The target was a DUF5405 family protein from Enterobacterales, or possibly one domain of it. The binding site lay mainly on its strands, where a largely hydrophobic stretch ran beside charged residues and a neighboring helix.

Target sequence: MRLDIDDRYAITRYKDDYVLNAITSGEHGEPRLAVLAIYQTRVELVSDLLNHATRRAGLADIPALIAETQRLAELCQRAFALPTL

The binder was a nanobody, numbered here sequentially rather than by an antibody scheme.

Starting sequence: QVQLVESGGGSVQAGGSLRLSCAASGTTSRYLAYGWFRQAPGKEREGVAALSDLGDDPYYADSVKGRFTVSLDNAKNTVYLQMNSLKPEDTALYYCAAKSLRVAPLEPFGGYDYWGQGTQVTVSA

This is the structural model for those sequences.
Amino acid sequence: MRLDIDDRYAITRYKDDYVLNAITSGEHGEPRLAVLAIYQTRVELVSDLLNHATRRAGLADIPALIAETQRLAELCQRAFALPTL
Amino acid sequence: QVQLVESGGGSVQAGGSLRLSCAASGTTSRYLAYGWFRQAPGKEREGVAALSDLGDDPYYADSVKGRFTVSLDNAKNTVYLQMNSLKPEDTALYYCAAKSLRVAPLEPFGGYDYWGQGTQVTVSA
């Protein structure tokens, strides 16, 4: 079971834990998942993802940082509202 | 505590192949990521390939994608790096490294806490 946050990150499960994955490209351009971290709770995952992803975006000003944070938070909220998680 | 010992380095001609091994010991912990790194003289150390003990797809640096393959034998606690189509620019000291997946940072090549001593790979033209 897989829930994509956006085109960069996907959430999977491993037993009772939550796995954060980077979406990468294989040798022929096919999408693949590389594990970044594993968490016991959804809150830990979302907290680290928001911090990491906004830092990687290279945002130059506070309005852009806030907008990207809000965008990602809404995507996470929708992803975890699905019954498959 | 994780201890890592690399082996399999050596000299080959361009176009050749080598297989590096990294024996991990001192732990029965799960949720580890393993990485191969390399450092050429006068250059910064760079990540080459990484995978976890969760059975994911490996992550590769663009410069080695399609030529190198990383794999993990959980039964032997050994990580391998198969290097094919070697080029002189692959010449470097290769390191095996490990980290817990329960800690930041969330980069495939960042935050590694455990390191081997390195094994030399030399590719002649």

All structures and outcomes were computed, with binding judged by a model rather than measured.

At the start, the nanobody's Y31 in CDR1 lay against target Y14 and I38. CDR2 gathered around target V35, while CDR3 paired with the backbone of target I38, formed a salt bridge to D17 and reached the helix at D48 and H52. Each variant was built on the incumbent, the best design so far, and compared with it. Substitutions always refer to the nanobody.

The first variant, L101R/L106I, was less likely to bind, by the model. In CDR3, L101 had rested on target V35 and A37, and L106 on target L36, D48 and H52. A charged arginine may have suited the first, greasy spot poorly, but the variant could not be placed reliably and neither substitution was tested alone.

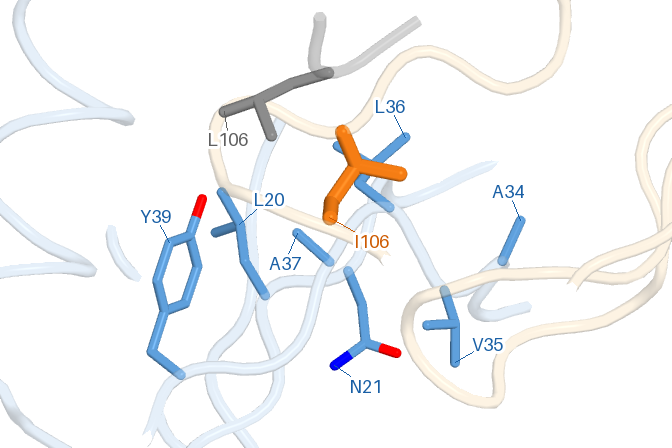
L106I, laid onto the earlier pose near target L20, L36 and A37, with the old side chain gray, the new one orange and target residues blue. Here and below, any dashes link polar atoms that lie close in one sampled model; the text goes by what most predictions agree on, which may be fewer bonds.

S52F also lowered the predicted chance of binding. The small CDR2 serine had sat against target V35, and with phenylalanine there the model found no convincing arrangement. Although a ring would match valine's hydrophobicity, there may have been too little room for it.

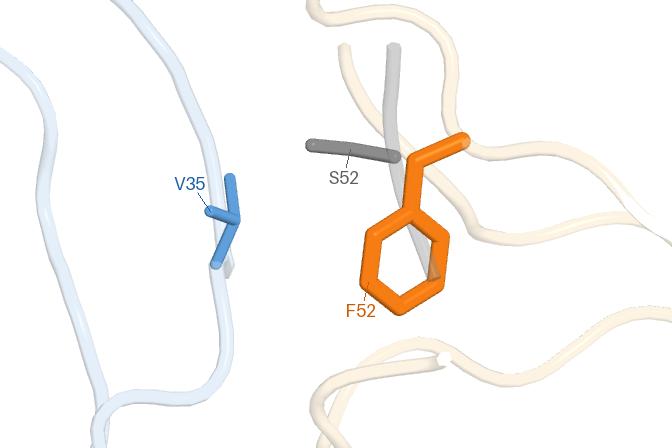
S52F beside target V35.

With S52F/S100N, binding again looked less likely to the model. S100 in CDR3 had made no consistent contact with the target, and asparagine there did not make up for the phenylalanine. The binding geometry remained uncertain.

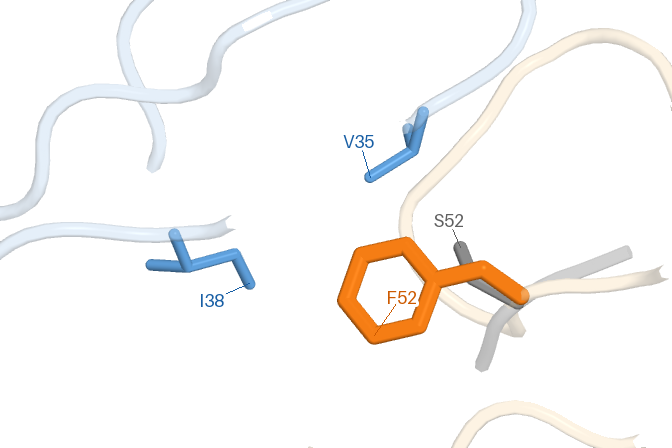
S52F with target V35 and I38.

The model rated S52W/Y59H less likely to bind. It put a still larger ring where serine had met target V35, and a smaller, more polar one where CDR2's Y59 had covered target T24 and A34. No dependable complex emerged. Crowding at position 52 would fit, though the histidine could also have contributed.

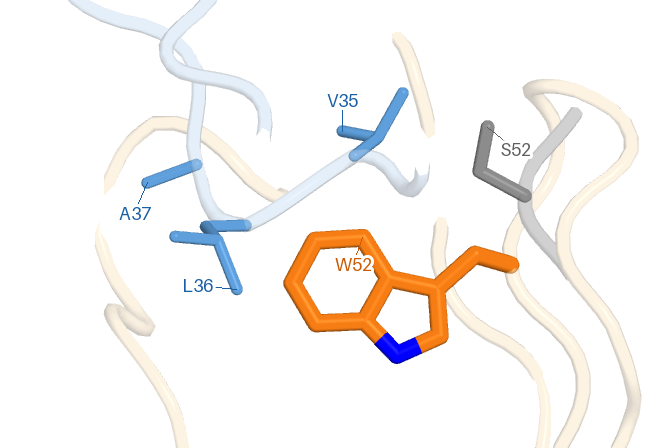
S52W near target V35, L36 and A37.

L54M/D57E/L101V reduced the modelled likelihood of binding. L54 had nestled among target Y14, V19 and V35, D57 had hydrogen-bonded to the backbone of target L33, and L101 had covered target V35 and A37. Each replacement kept the chemical class but changed the reach. Without a trustworthy structure, the loss could not be traced to any one.

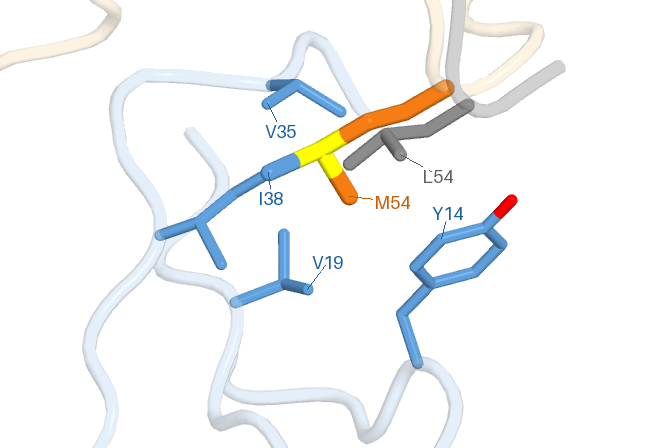
L54M among target Y14, V19, V35 and I38.

For Y31I/L54F, the prediction was a lower chance of binding. Isoleucine removed the ring that lay on target Y14 and I38, along with the hydroxyl available to target D17, while phenylalanine added bulk to the adjoining patch. Either might have spoiled the fit, and the model could not settle on a placement.

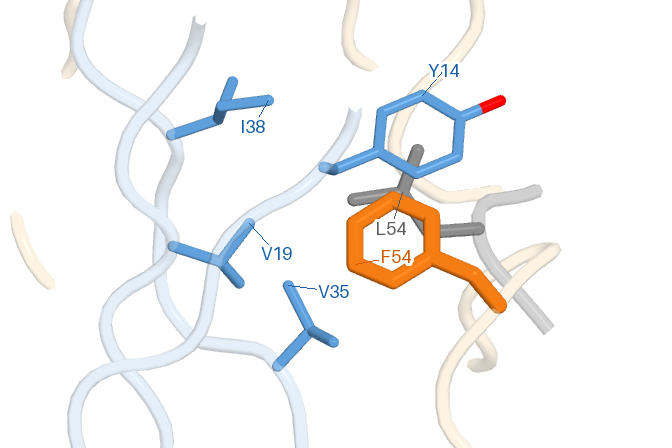
L54F with target Y14, V19, V35 and I38.

Y31F/L106G came out less likely to bind in the model. Phenylalanine kept the ring at position 31 but could not offer target D17 a side-chain hydrogen bond. Glycine removed the side chain that had touched target L36, D48 and H52, and may have loosened CDR3. These remained guesses, since the docking was unreliable.

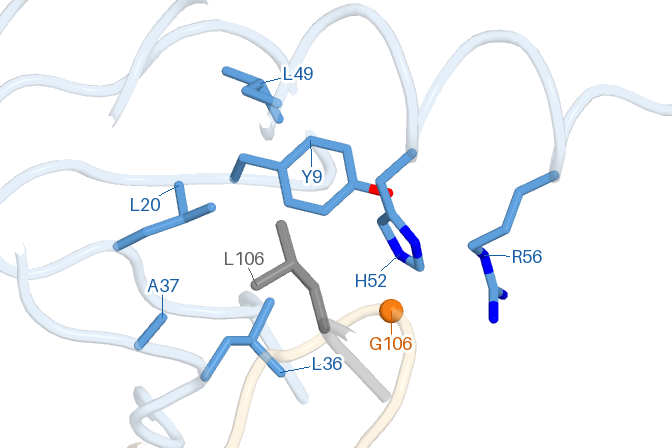
L106G, laid onto the earlier pose near target L20, L36, L49 and H52.

Y59F left the predicted likelihood of binding about the same. Phenylalanine covered target T24 and A34 just as tyrosine had, suggesting that the hydroxyl added little in this design. Elsewhere, the nanobody's L106 lost touch with target L36. The starting design remained the incumbent.

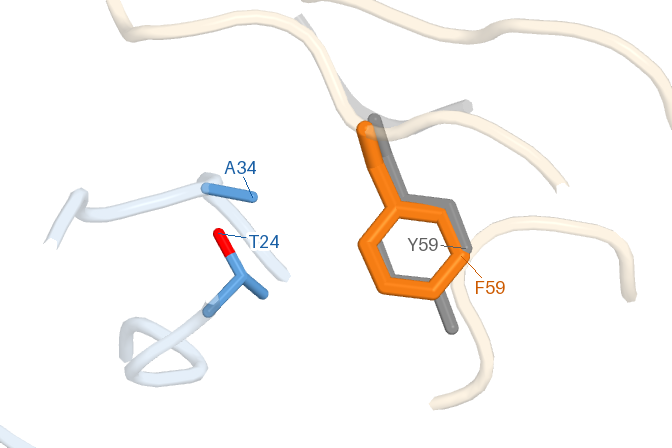
Y59F against target T24 and A34.

By the model, L101Y/R102I was less likely to bind. It placed a broad ring where leucine had met target V35 and A37, and removed the positive charge that paired with target D17. Both were plausible costs, but no clear binding mode was available to separate them.

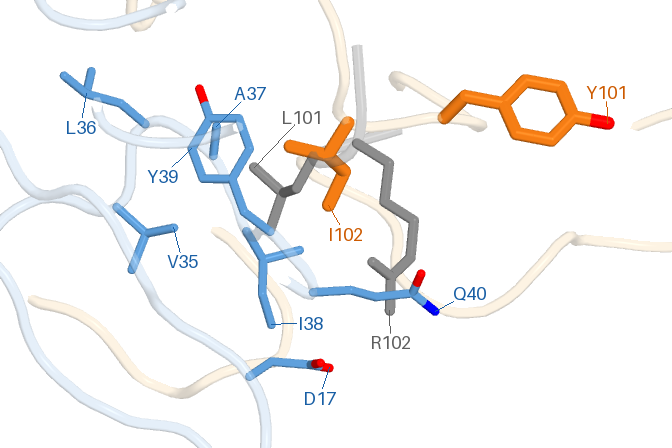
L101Y/R102I, laid onto the earlier pose near target D17, V35, A37 and I38.

A33M/L54I was more likely to bind, by the model, and became the incumbent. I54 kept leucine's contacts with target Y14, V19 and V35 and added I38, so its branched shape may have suited that hydrophobic patch. In CDR1, M33 only grazed target V35, where alanine had made no lasting contact.

CDR2's contacts shifted too. Its Y59 gained hydrogen bonds to the backbone of target A34 and V35, while its D56 let go of V35 and its D57 lost a backbone-to-backbone bond with target L33. Neither substitution could be credited alone.

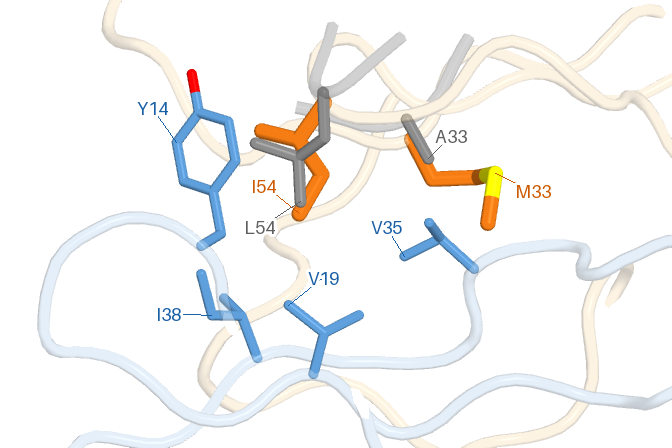
L54I/A33M with target Y14, V19, V35 and I38.

Y31R made binding less likely in the model. Tyrosine had lain against both target Y14 and I38, whereas arginine kept only I38. The nanobody's R102 picked up I38, but its I54 lost that contact and its R30 lost a hydrogen bond to target Y14. Thinner packing around this patch may explain the decline in this setting.

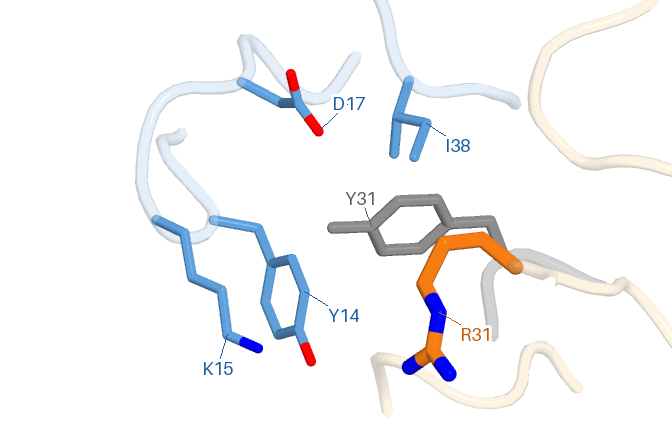
Y31R near target Y14, K15, D17 and I38.

S52D/D57F was predicted to be far less likely to bind. It put a negative charge beside hydrophobic target V35 and removed the aspartate that, in the incumbent, formed a salt bridge with target R32. Burying an unpaired charge is usually costly, but the model offered no credible complex to confirm that explanation.

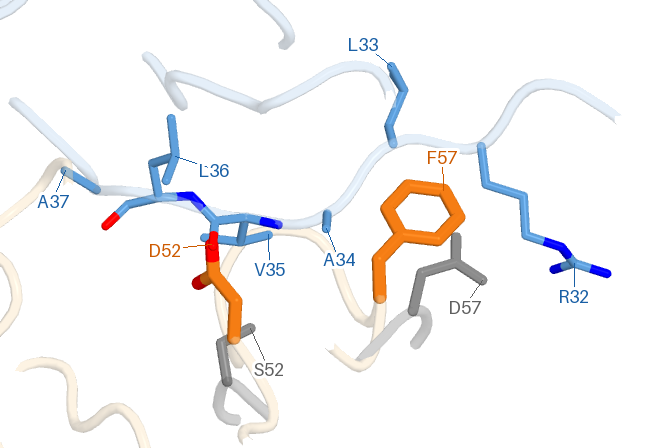
S52D/D57F, laid onto the earlier pose along target R32 to A37.

Y31R/Y59W/V103R raised the modelled chance of binding and took over as the incumbent. W59 spread across target A22, T24, A34 and L36, a wider surface than tyrosine had covered, and kept a hydrogen bond to the backbone of target V35. In CDR3, V103 had had no regular partner, but R103 bonded backbone to backbone with target I38, lay against Y39 and formed a salt bridge with D48.

R31 touched both target Y14 and I38 this time, though it sat near the like-charged target K15. Since Y31R alone had hurt, the gain probably came from one or both of its companions.

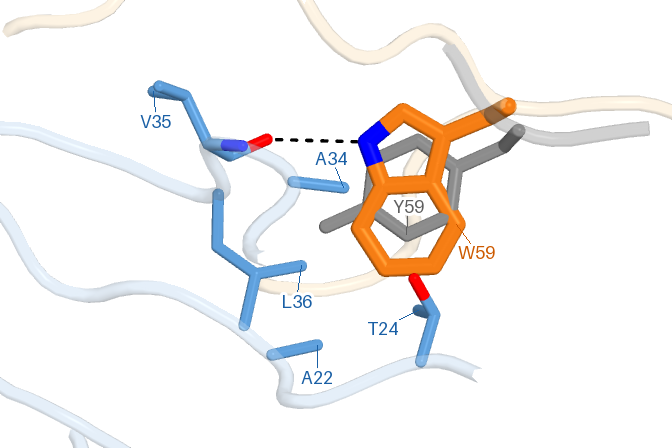
Y59W over target A22, T24, A34, V35 and L36.

The model judged D57Q/L101I/P108L less likely to bind. Q57 replaced the salt bridge to target R32 with a hydrogen bond and lost target L33. I101 held on to target I38 but no longer reached V35, and L108 in CDR3, like proline, merely brushed target L36. The nanobody's W59 also lost target A22, V35 and L36. These losses apparently outweighed new polar contacts, including a salt bridge from the nanobody's E107 to target R55.

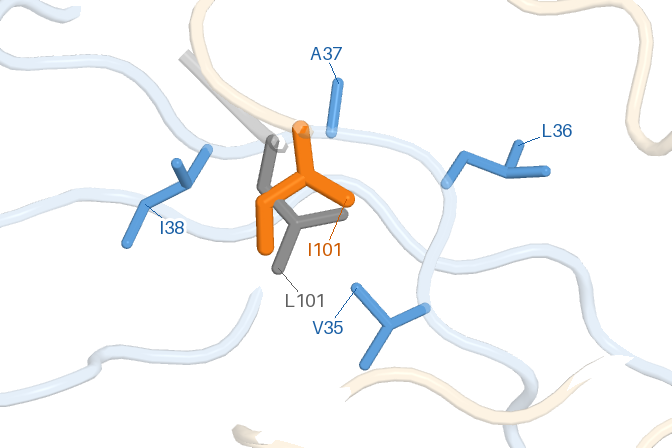
L101I beside target V35, L36, A37 and I38.

D57T, on its own, was more likely to bind by the model and became the incumbent. Threonine gave up the salt bridge but still lay against target R32 and L33, kept the hydrogen bond to L33's backbone and added contact with target A34. A compact side chain with both a hydroxyl and a methyl group seemed to suit this strand better than a charge, even though the nanobody's L106 slipped off target L36.

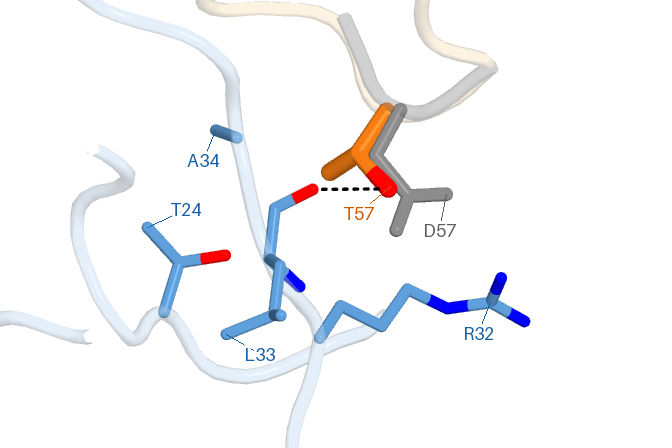
D57T with target T24, R32, L33 and A34.

With R102Y/R103Y, the model saw about the same chance of binding, and the incumbent stayed. Y102 traded the salt bridge to target D17 for a hydrogen bond and packing, and still touched target I38. Y103 kept the backbone bond to target I38 and the contact with Y39, but swapped the salt bridge to D48 for a hydrogen bond to E44. The tyrosines apparently compensated for the missing charges.

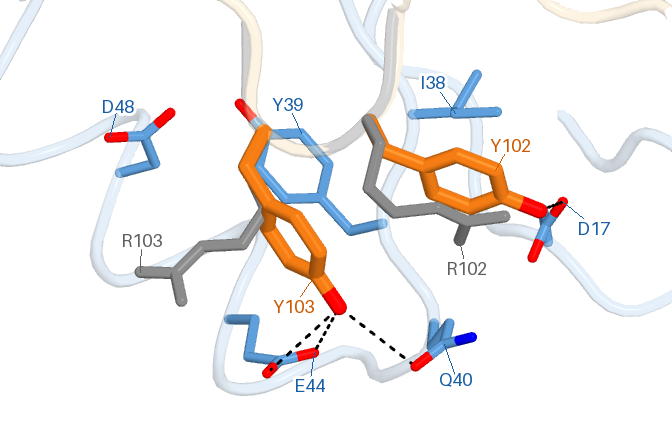
R102Y/R103Y near target D17, I38, Y39, E44 and D48.

The best design overall carried Y31R/A33M/L54I/D57T/Y59W/V103R. By the model it was far more likely to bind than the starting nanobody, although its predicted interface was only moderately confident.

Final sequence: QVQLVESGGGSVQAGGSLRLSCAASGTTSRRLMYGWFRQAPGKEREGVAALSDIGDTPWYADSVKGRFTVSLDNAKNTVYLQMNSLKPEDTALYYCAAKSLRRAPLEPFGGYDYWGQGTQVTVSA

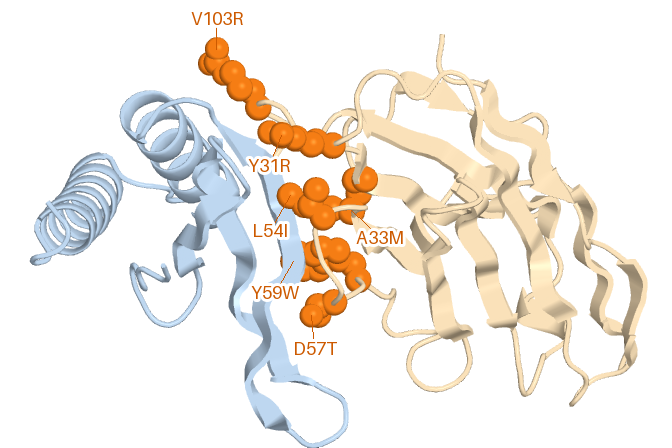
The final complex, with the target pale blue, the nanobody pale orange and side chains that differ from the start as orange spheres.

For this target, the predictions favored covering the strand from R32 to Y39 with close hydrophobic packing and hydrogen bonds to its backbone. In the nanobody, that meant a small serine at 52 beside target V35, isoleucine at 54 against target Y14, V19 and V35, threonine at 57 by target L33, and a broad aromatic at 59 over target A34. Leucines stayed at 101, on target V35 and I38, and at 106, by target H52. Nanobody positions 102 and 103 accepted a pair of arginines or tyrosines, both able to pack and donate hydrogen bonds to the target's acidic residues.

The predictions argued against large rings at nanobody position 52, and against arginine at 31 as a lone substitution. More tentatively, because those variants carried several changes, they discouraged a charge at 52 and replacing either leucine at 101 or 106.